# A minibinder against a Nitrobacteraceae response regulator

The target is a response regulator transcription factor from Nitrobacteraceae, possibly a single domain of the full protein. Its binding site runs along a helical stretch near the N-terminus and takes in a neighboring helix and the C-terminal end.

Target sequence: MHRLQAARRAHLAIEGDRHAYLASICEAEARFMTLSERERQVLQHVVSGHANKQIASALGIAEVTVKLHRGAMMRKMSAASLVDLVRMWDAMVRFVD

Starting binder, 82 residues: SSAEQGERFLAFAEAALKRLKESPHIPPEDREQVYEAILRMGKNFSKAQLAKDAGDKEAQERHERKYQEAEELIERILEENA

Predicted complex (target, then binder):
């Protein structure tokens, strides 16, 4: 096989992976825009490493209400875990300004 | 609505990526500019919404302007390589 053809095929495969990665980030952005204002506030605290008790105190709401918003936020974001959410968030906002 | 704006962003980004996939003649550096601009659109999109939630009008307008600029860059690159 010609080495240039092999290099071209490898490059095209990497390009395809890049498109899938970018599409997944764009999907996360679109999901973020489906969140309520309260759910966005909770998201920001969660990705900053705040516990539900800290979030409740900061927002002036009951801890059980934080848990409800967090659950709804995780479902709307289609986040399987806190780690997954943090990776989505980092990808979405790391390079802004 | 913010959800409707999110759907329009997603549709635009998907169309731009599809155009790149269909257009192997577009130079690598132009492809990189489009990829980076798509990321800038998304990041400024969410930052504008967060600024709006906080009542920070100046930041909201700054992020909306950066979103628009990234969108216009993508349109220009794709038009120039049509």
């Amino acid at each position: 096989m010609h080495r240039l053809q092999a290099a071209r095929r490898a490059h095209l495969a990497i390009e395809g992976d890049r498109h899938a990665y970018l599409a997944s980030i764009c999907e996360a952005e679109a999901r973020f825009m489906t969140l309520s204002e309260r759910e966005r506030q909770v998201l920001q605290h969660v990705v900053s490493g705040h516990a539900n008790k800290q979030i409740a105190s900061a927002l002036g709401i009951a801890e059980v209400t934080v848990k409800l918003h967090r659950g709804a936020m995780m479902r709307k974001m289609s986040a399987a875990s806190l780690v997954d959410l943090v990776r989505m968030w980092d990808a979405m906002v790391r390079f802004v300004d | 609505s913010s959800a409707e704006q999110g759907e329009r962003f997603l549709a635009f980004a998907e169309a731009a990526l599809k155009r790149l996939k269909e257009s192997p003649h577009i130079p690598p550096e132009d492809r990189e500019q489009v990829y980076e601009a798509i990321l800038r659109m998304g990041k400024n999109f969410s930052k504008a919404q967060l600024a709006k939630d906080a009542g920070d009008k100046e930041a909201q307008e700054r992020h909306e302007r950066k979103y628009q600029e990234a969108e216009e860059l993508i349109e220009r690159i794709l038009e120039e390589n049509a």

All structures and binding outcomes here are computational estimates, and none has been measured.

The starting binder docks through two helices. Helix 1 lays F9, L10, A13 and L17 along the target from H19 to A30. Helix 2 runs alongside, from salt bridges with target E15 and R18 at one end to contacts with target F32, R40 and W89 at the other. Each variant is built on and compared with the template, the best design so far, which is initially this starting binder. Substitutions always refer to the binder.

## The two ends of the site

As a variant of the template, A3Y with R31I is predicted to be a far weaker binder. No reliable docking emerges. In the template, A3 makes a backbone hydrogen bond with target M33 and rests on T34, while R31 pairs with target E15. Isoleucine cannot form that salt bridge, a plausible cost, though its effect cannot be separated from the tyrosine's.

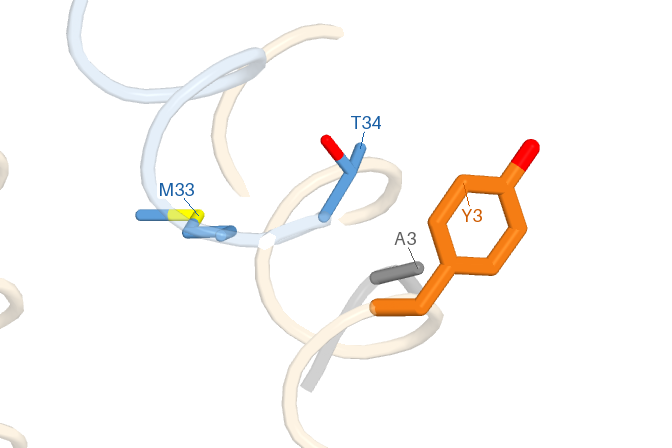
A3Y beside target M33 and T34, with the old side chain in gray, the new one in orange and target residues in blue. These views use one predicted model apiece and draw its polar contacts as dashes; the description keeps to bonds found in a majority of the models.

L17Q, K43R and Q49N together: likely a much poorer binder than the template. The model cannot place this variant with confidence. Glutamine puts a polar group where L17 lies against target H19, L22 and A23. Arginine enlarges the side chain that touches target V96, and asparagine shortens the one reaching target M33 and R40. Any of these could contribute.

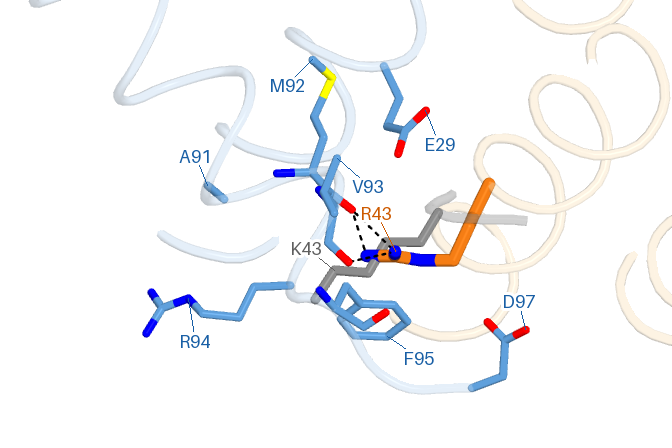
K43R with target E29 and nearby C-terminal residues, including M92, V93 and F95.

Engineered into the template, A3S and Y35H greatly loosen predicted binding. Y35 hydrogen-bonds to target E15 and H19 and lies against R18 and L22. Histidine keeps the E15 bond and the R18 and L22 contacts but loses H19. At the opposite end, S3 only grazes target M33 and T34, without the backbone bond, and binder S2 no longer packs against M33. Slippage at both ends may explain the decline.

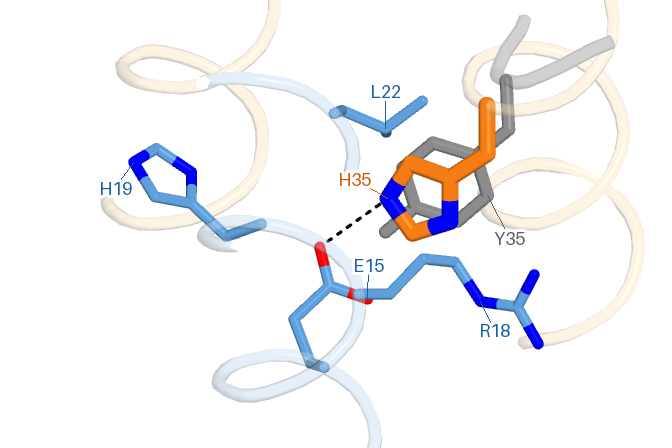
Y35H among target E15, R18, H19 and L22.

The modelled complex with the Y35I and L39W variant holds far less tightly than the template's. Its geometry is uncertain. Isoleucine has no hydroxyl to continue the hydrogen bonds of Y35, and tryptophan brings a large double ring to where L39 fits against target L22 and I25. Crowding is possible, but neither change is tested alone.

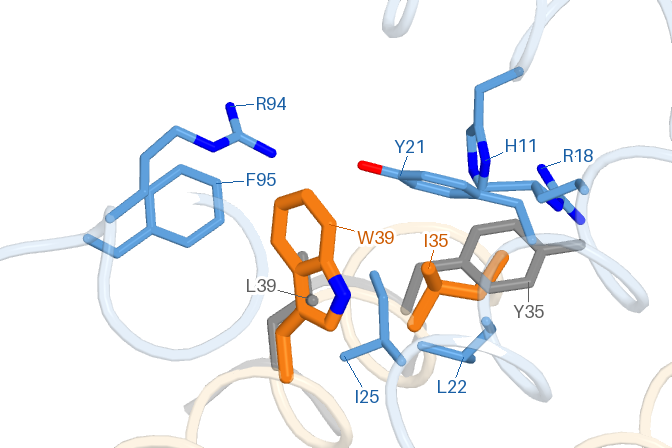
Y35I and L39W near target R18, L22, I25 and F95.

The R31D and K66E variant is expected to be a much weaker binder than the template. D31 loses the salt bridge to target E15 and finds no lasting partner. Binder Y35 also loses its bond to E15, A3 its backbone bond to target M33, and F9 its contact with target E29. Position 66, in helix 3, has no stable target contact before or after, so an acid facing E15 is the more obvious suspect.

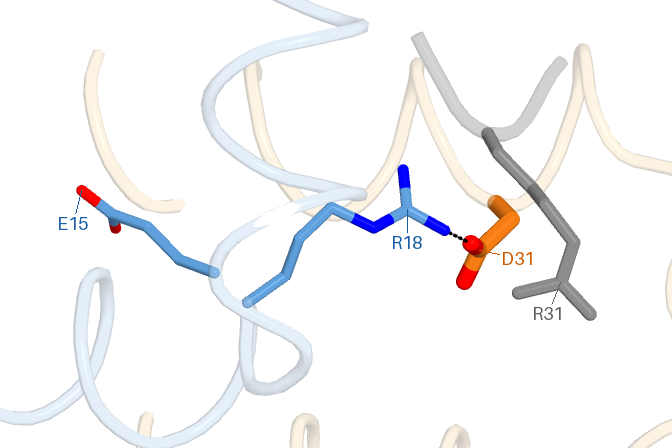
R31D beside target E15 and R18.

## The central face and its margins

Computed for L10W with K47W: far weaker binding to the target. No dependable pose remains. In the template, L10 sits against target C26, E27 and A30, while K47 just brushes target V93. A leucine in such close contact may leave little room for tryptophan, although the second large ring could also interfere.

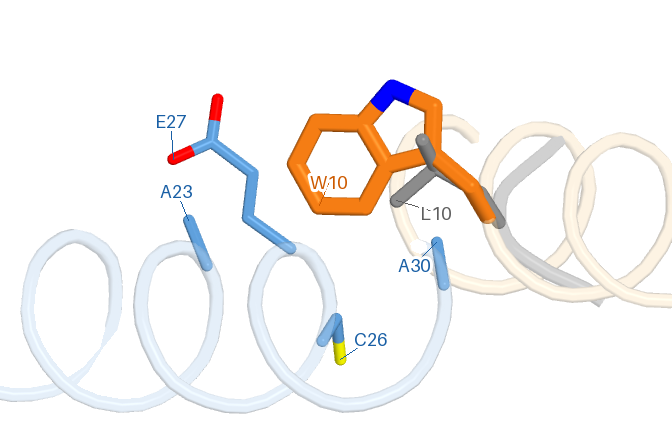
L10W against target A23, C26, E27 and A30.

Relative to the template, Q49E with H63N is a far weaker binder by prediction. Its placement is unresolved. Q49 lies against target M33 and R40, whereas H63 in helix 3 has no persistent contact. Glutamate might seem a good partner for that arginine, so the contacts offer no clear explanation.

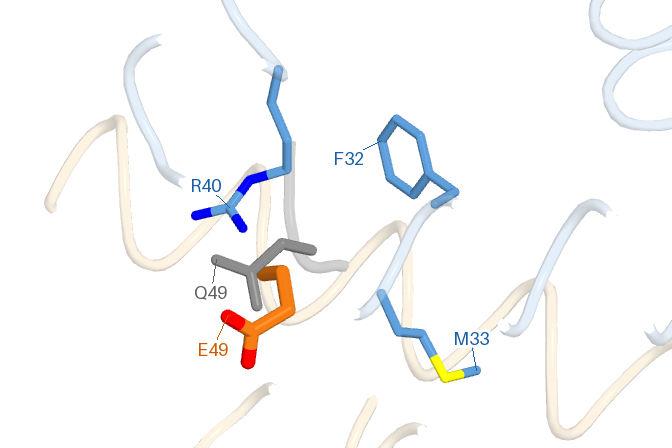
Q49E near target F32, M33 and R40.

Y35S, K47I and L50A in the binder: likely a much poorer binder than the template. The prediction settles on no trustworthy arrangement. Serine gives up the ring that covers target R18 and L22, and alanine removes most of the side chain touching target F32, Q44 and W89. Isoleucine replaces a lysine that hardly reaches the target. Lost packing at separate points on helix 2 is a reasonable interpretation.

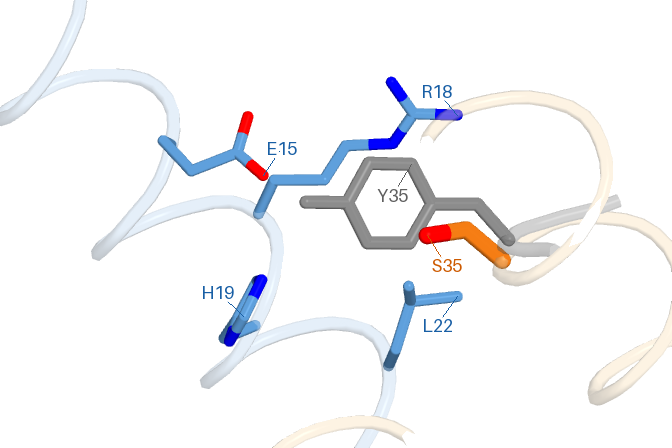
Y35S, laid onto the earlier design's pose, with target E15, R18, H19 and L22.

Introduced together, L10E, K21R and R31L sharply loosen predicted binding. Again the docking is uncertain. Glutamate places a negative charge where leucine meets target C26, A30 and the acidic E27, and L31 cannot pair with target E15. K21R conserves charge at a glancing contact with target H19. Every replacement of L10 or R31 has accompanied a large decline, which suggests both matter, though always alongside other substitutions.

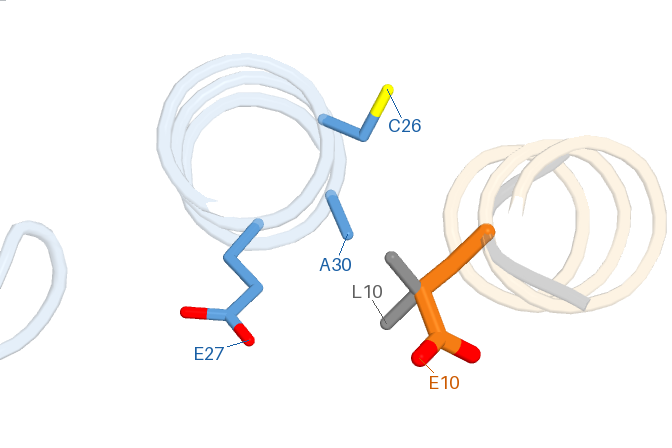
L10E, laid onto the earlier design's pose, with target C26, E27 and A30.

The complex with the K21Q, E32D and G42R variant is computed to be far less tight than the template's. It has no well-defined pose. Q21 removes a charge near target H19, and D32 shortens the acid that pairs with target R18. G42 sits just within reach of target E29 and M92, where a long arginine may not fit.

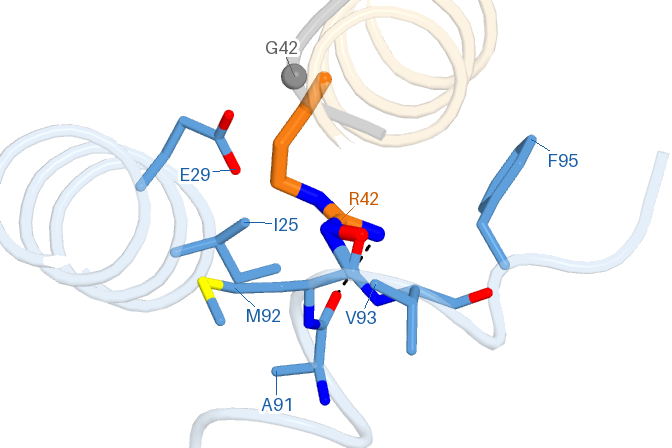
G42R among target I25, E29, M92 and F95.

The A3E, L20Y and D53E variant is predicted to bind much more weakly than the template. No convincing complex forms in the model. E3 adds charge beside target M33 and T34, and Y20 adds bulk near target H19. D53 pairs with target R40 but also lies close to target E37, so a longer acid could upset that balance. The cause remains open.

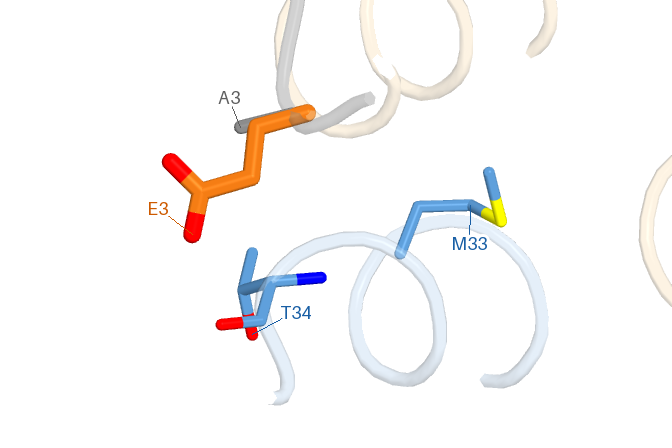
A3E, laid onto the earlier design's pose, beside target M33 and T34.

## Around target E27, F32 and the C-terminus

Computed for E14R with F45L: tighter binding to the target. E14 holds a negative charge close to target E27, and arginine turns that repulsion into a salt bridge. L45 keeps the contact that phenylalanine makes with target M33. The charge reversal is the likelier source of the gain, although it is not isolated. Both substitutions enter the template.

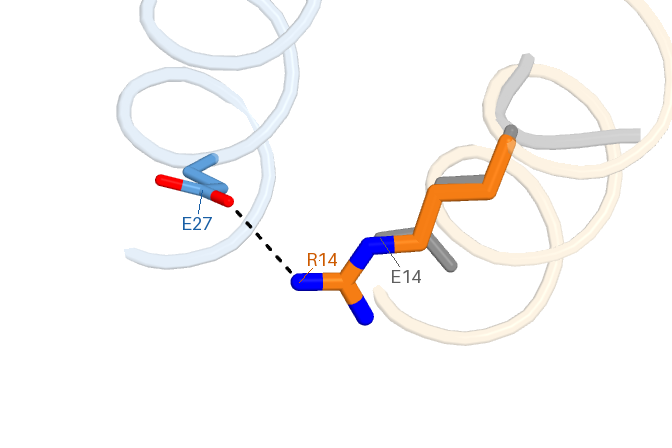
E14R facing target E27.

As a variant of this new template, Y35Q, S46I and K47F make a stronger predicted binder. I46 trades serine's hydrogen bond to target E29 for packing against E29 and W89, while keeping F32. F47 rests on target V93, which the lysine does not steadily engage. Q35 retains target R18 and L22 but gives up E15 and H19; binder L17 also loses H19, and binder E32 its salt bridge to R18.

The added nonpolar contact plausibly outweighs these losses. The result also shows that Y35 is dispensable in this setting, despite the earlier declines with histidine, isoleucine and serine. All three substitutions are carried forward.

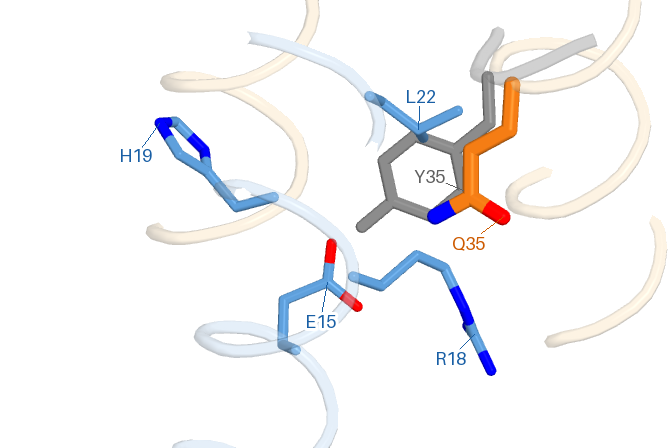
Y35Q with target E15, R18, H19 and L22.

A3D, K43L and K66F in the binder: likely on par with the template. In the current template, K43 hydrogen-bonds to the backbone of target V93 and F95 and touches V96, while K66 forms a salt bridge with target D97. L43 keeps only packing against V93, and F66 loses steady contact. D3 stays on target T34 without the backbone bond to M33. These polar links appear to add little on balance. The template is unchanged.

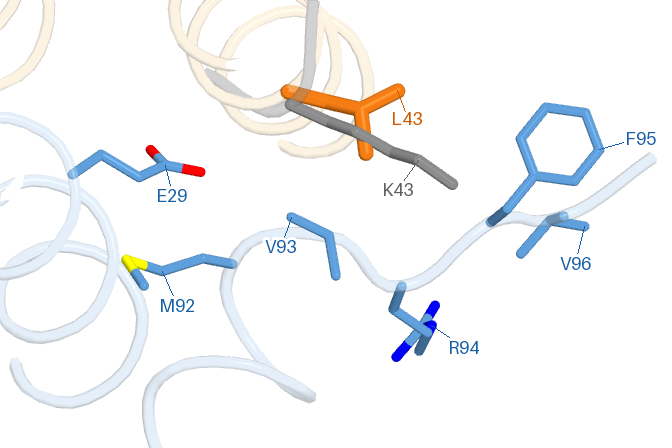
K43L beside target E29, V93, F95 and V96.

Engineered into the template, L17F and I46M roughly preserve predicted binding. F17 keeps target L22 and A23 and extends to C26. M46 keeps target E29, F32 and W89 and extends to M92. Elsewhere, binder L50 gains target R40, but F9 loses target E29 and Q35 loses target R18. Gains and losses may cancel, and neither substitution is kept.

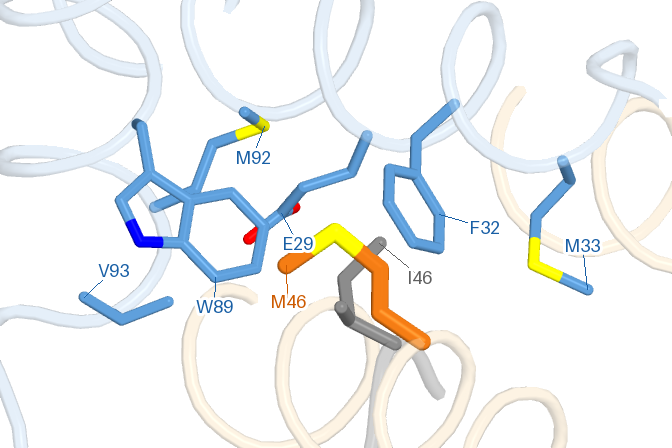
I46M among target E29, F32, W89 and M92.

The modelled complex with the R40N and F47Y variant is about as tight as the template's. Binder R40 lies against target F95 and D97, and asparagine retains only D97. Y47 covers target V93 as phenylalanine does, suggesting that the hydroxyl is tolerated. Binder L50 picks up a contact with the target's own R40. The template stays.

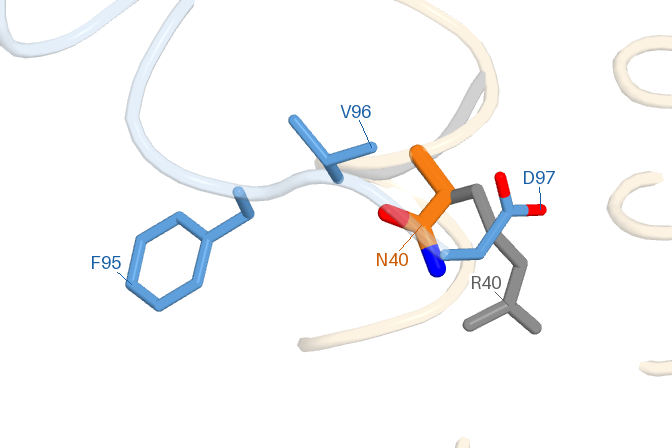
Binder R40N beside target F95, V96 and D97.

## The M33 patch and the rim

The F9D and L50F variant is a weaker predicted binder than the template. F9 covers target C26 and E29, whereas aspartate makes no lasting contact, and binder S2 and A3 lose their hydrogen bonds to target M33. F50 keeps target F32 and Q44 and adds R40 and W89, while binder Q49 gains F32. The start of helix 1 seems to come loose, and extra packing on helix 2 does not compensate. The variant is set aside.

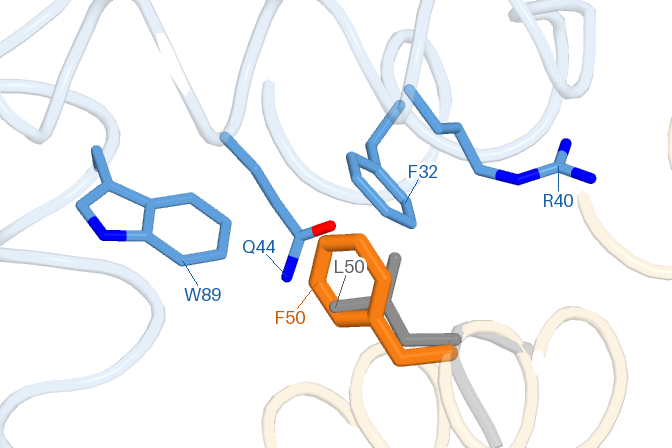
L50F among target F32, R40, Q44 and W89.

Computed for Q5A with R40M: essentially unaltered binding to the target. Position 5 only skims target M33 with either side chain. M40 keeps target F95 and drops D97, the reverse of asparagine. Together, the two variants suggest that binder position 40 does not need its positive charge. Neither substitution is adopted.

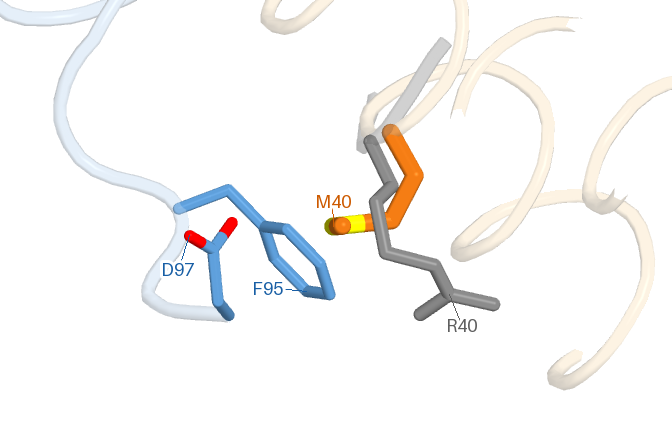
Binder R40M beside target F95 and D97.

Compared with the template, A3W with Q35E is expected to be an about equally effective binder. W3 keeps the backbone bond to target M33 and the contact with T34, so bulk alone probably does not explain the earlier result with A3Y. E35 still lies against target R18 and L22 and adds a salt bridge to R18, while binder L17 regains target H19. The new ion pair may be too exposed to water to add much. The template stands.

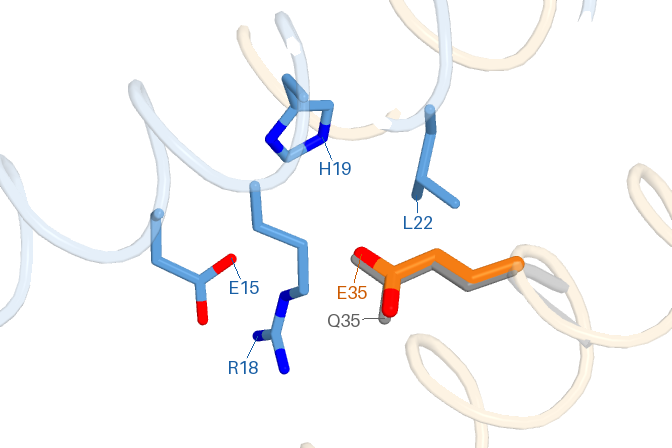
Q35E with target E15, R18, H19 and L22.

## The interface as a whole

The best design carries E14R, Y35Q, F45L, S46I and K47F. It is predicted to bind far better than the starting binder, with a confidently modelled interface.

Final binder: SSAEQGERFLAFARAALKRLKESPHIPPEDREQVQEAILRMGKNLIFAQLAKDAGDKEAQERHERKYQEAEELIERILEENA

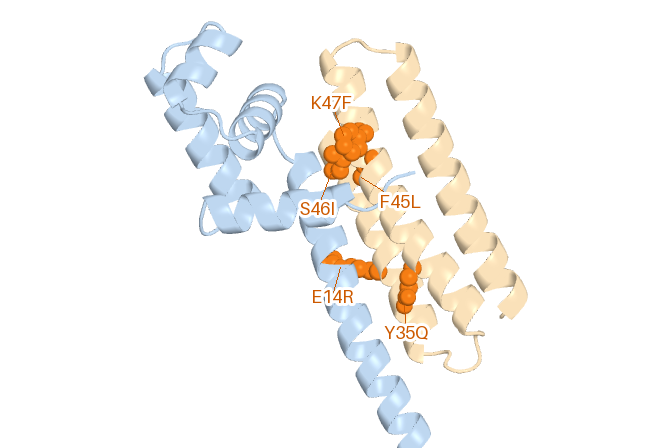
The whole final complex, with the target in pale blue, the binder in pale orange and side chains that differ from the start as orange spheres.

The predictions favor a nonpolar strip on each contacting helix, though individual roles are inferred from combined substitutions. On helix 1, binder F9, L10, A13 and L17 cover the target from L22 to A30. On helix 2, L39 meets target L22 and I25, L45 meets M33, and I46 and L50 flank F32. Position 46 suits isoleucine or methionine reaching toward target W89, and position 47 suits phenylalanine or tyrosine over target V93.

Around this core, the models favor arginines at binder positions 14 and 31, facing target E27 and E15, and they retain Q49 and D53 beside target R40. Glutamine or glutamate serves at position 35. In the improved template, positions 3, 5, 40, 43 and 66 tolerate the changes tried, and extra contacts do not automatically strengthen predicted binding.

The predictions argue against acids at binder positions 9, 10, 14 and 31, all near target glutamates, and against removing R31. More tentatively, they disfavor large side chains at 10, 39 and 42, a polar residue at 17, and trimming L50 to alanine.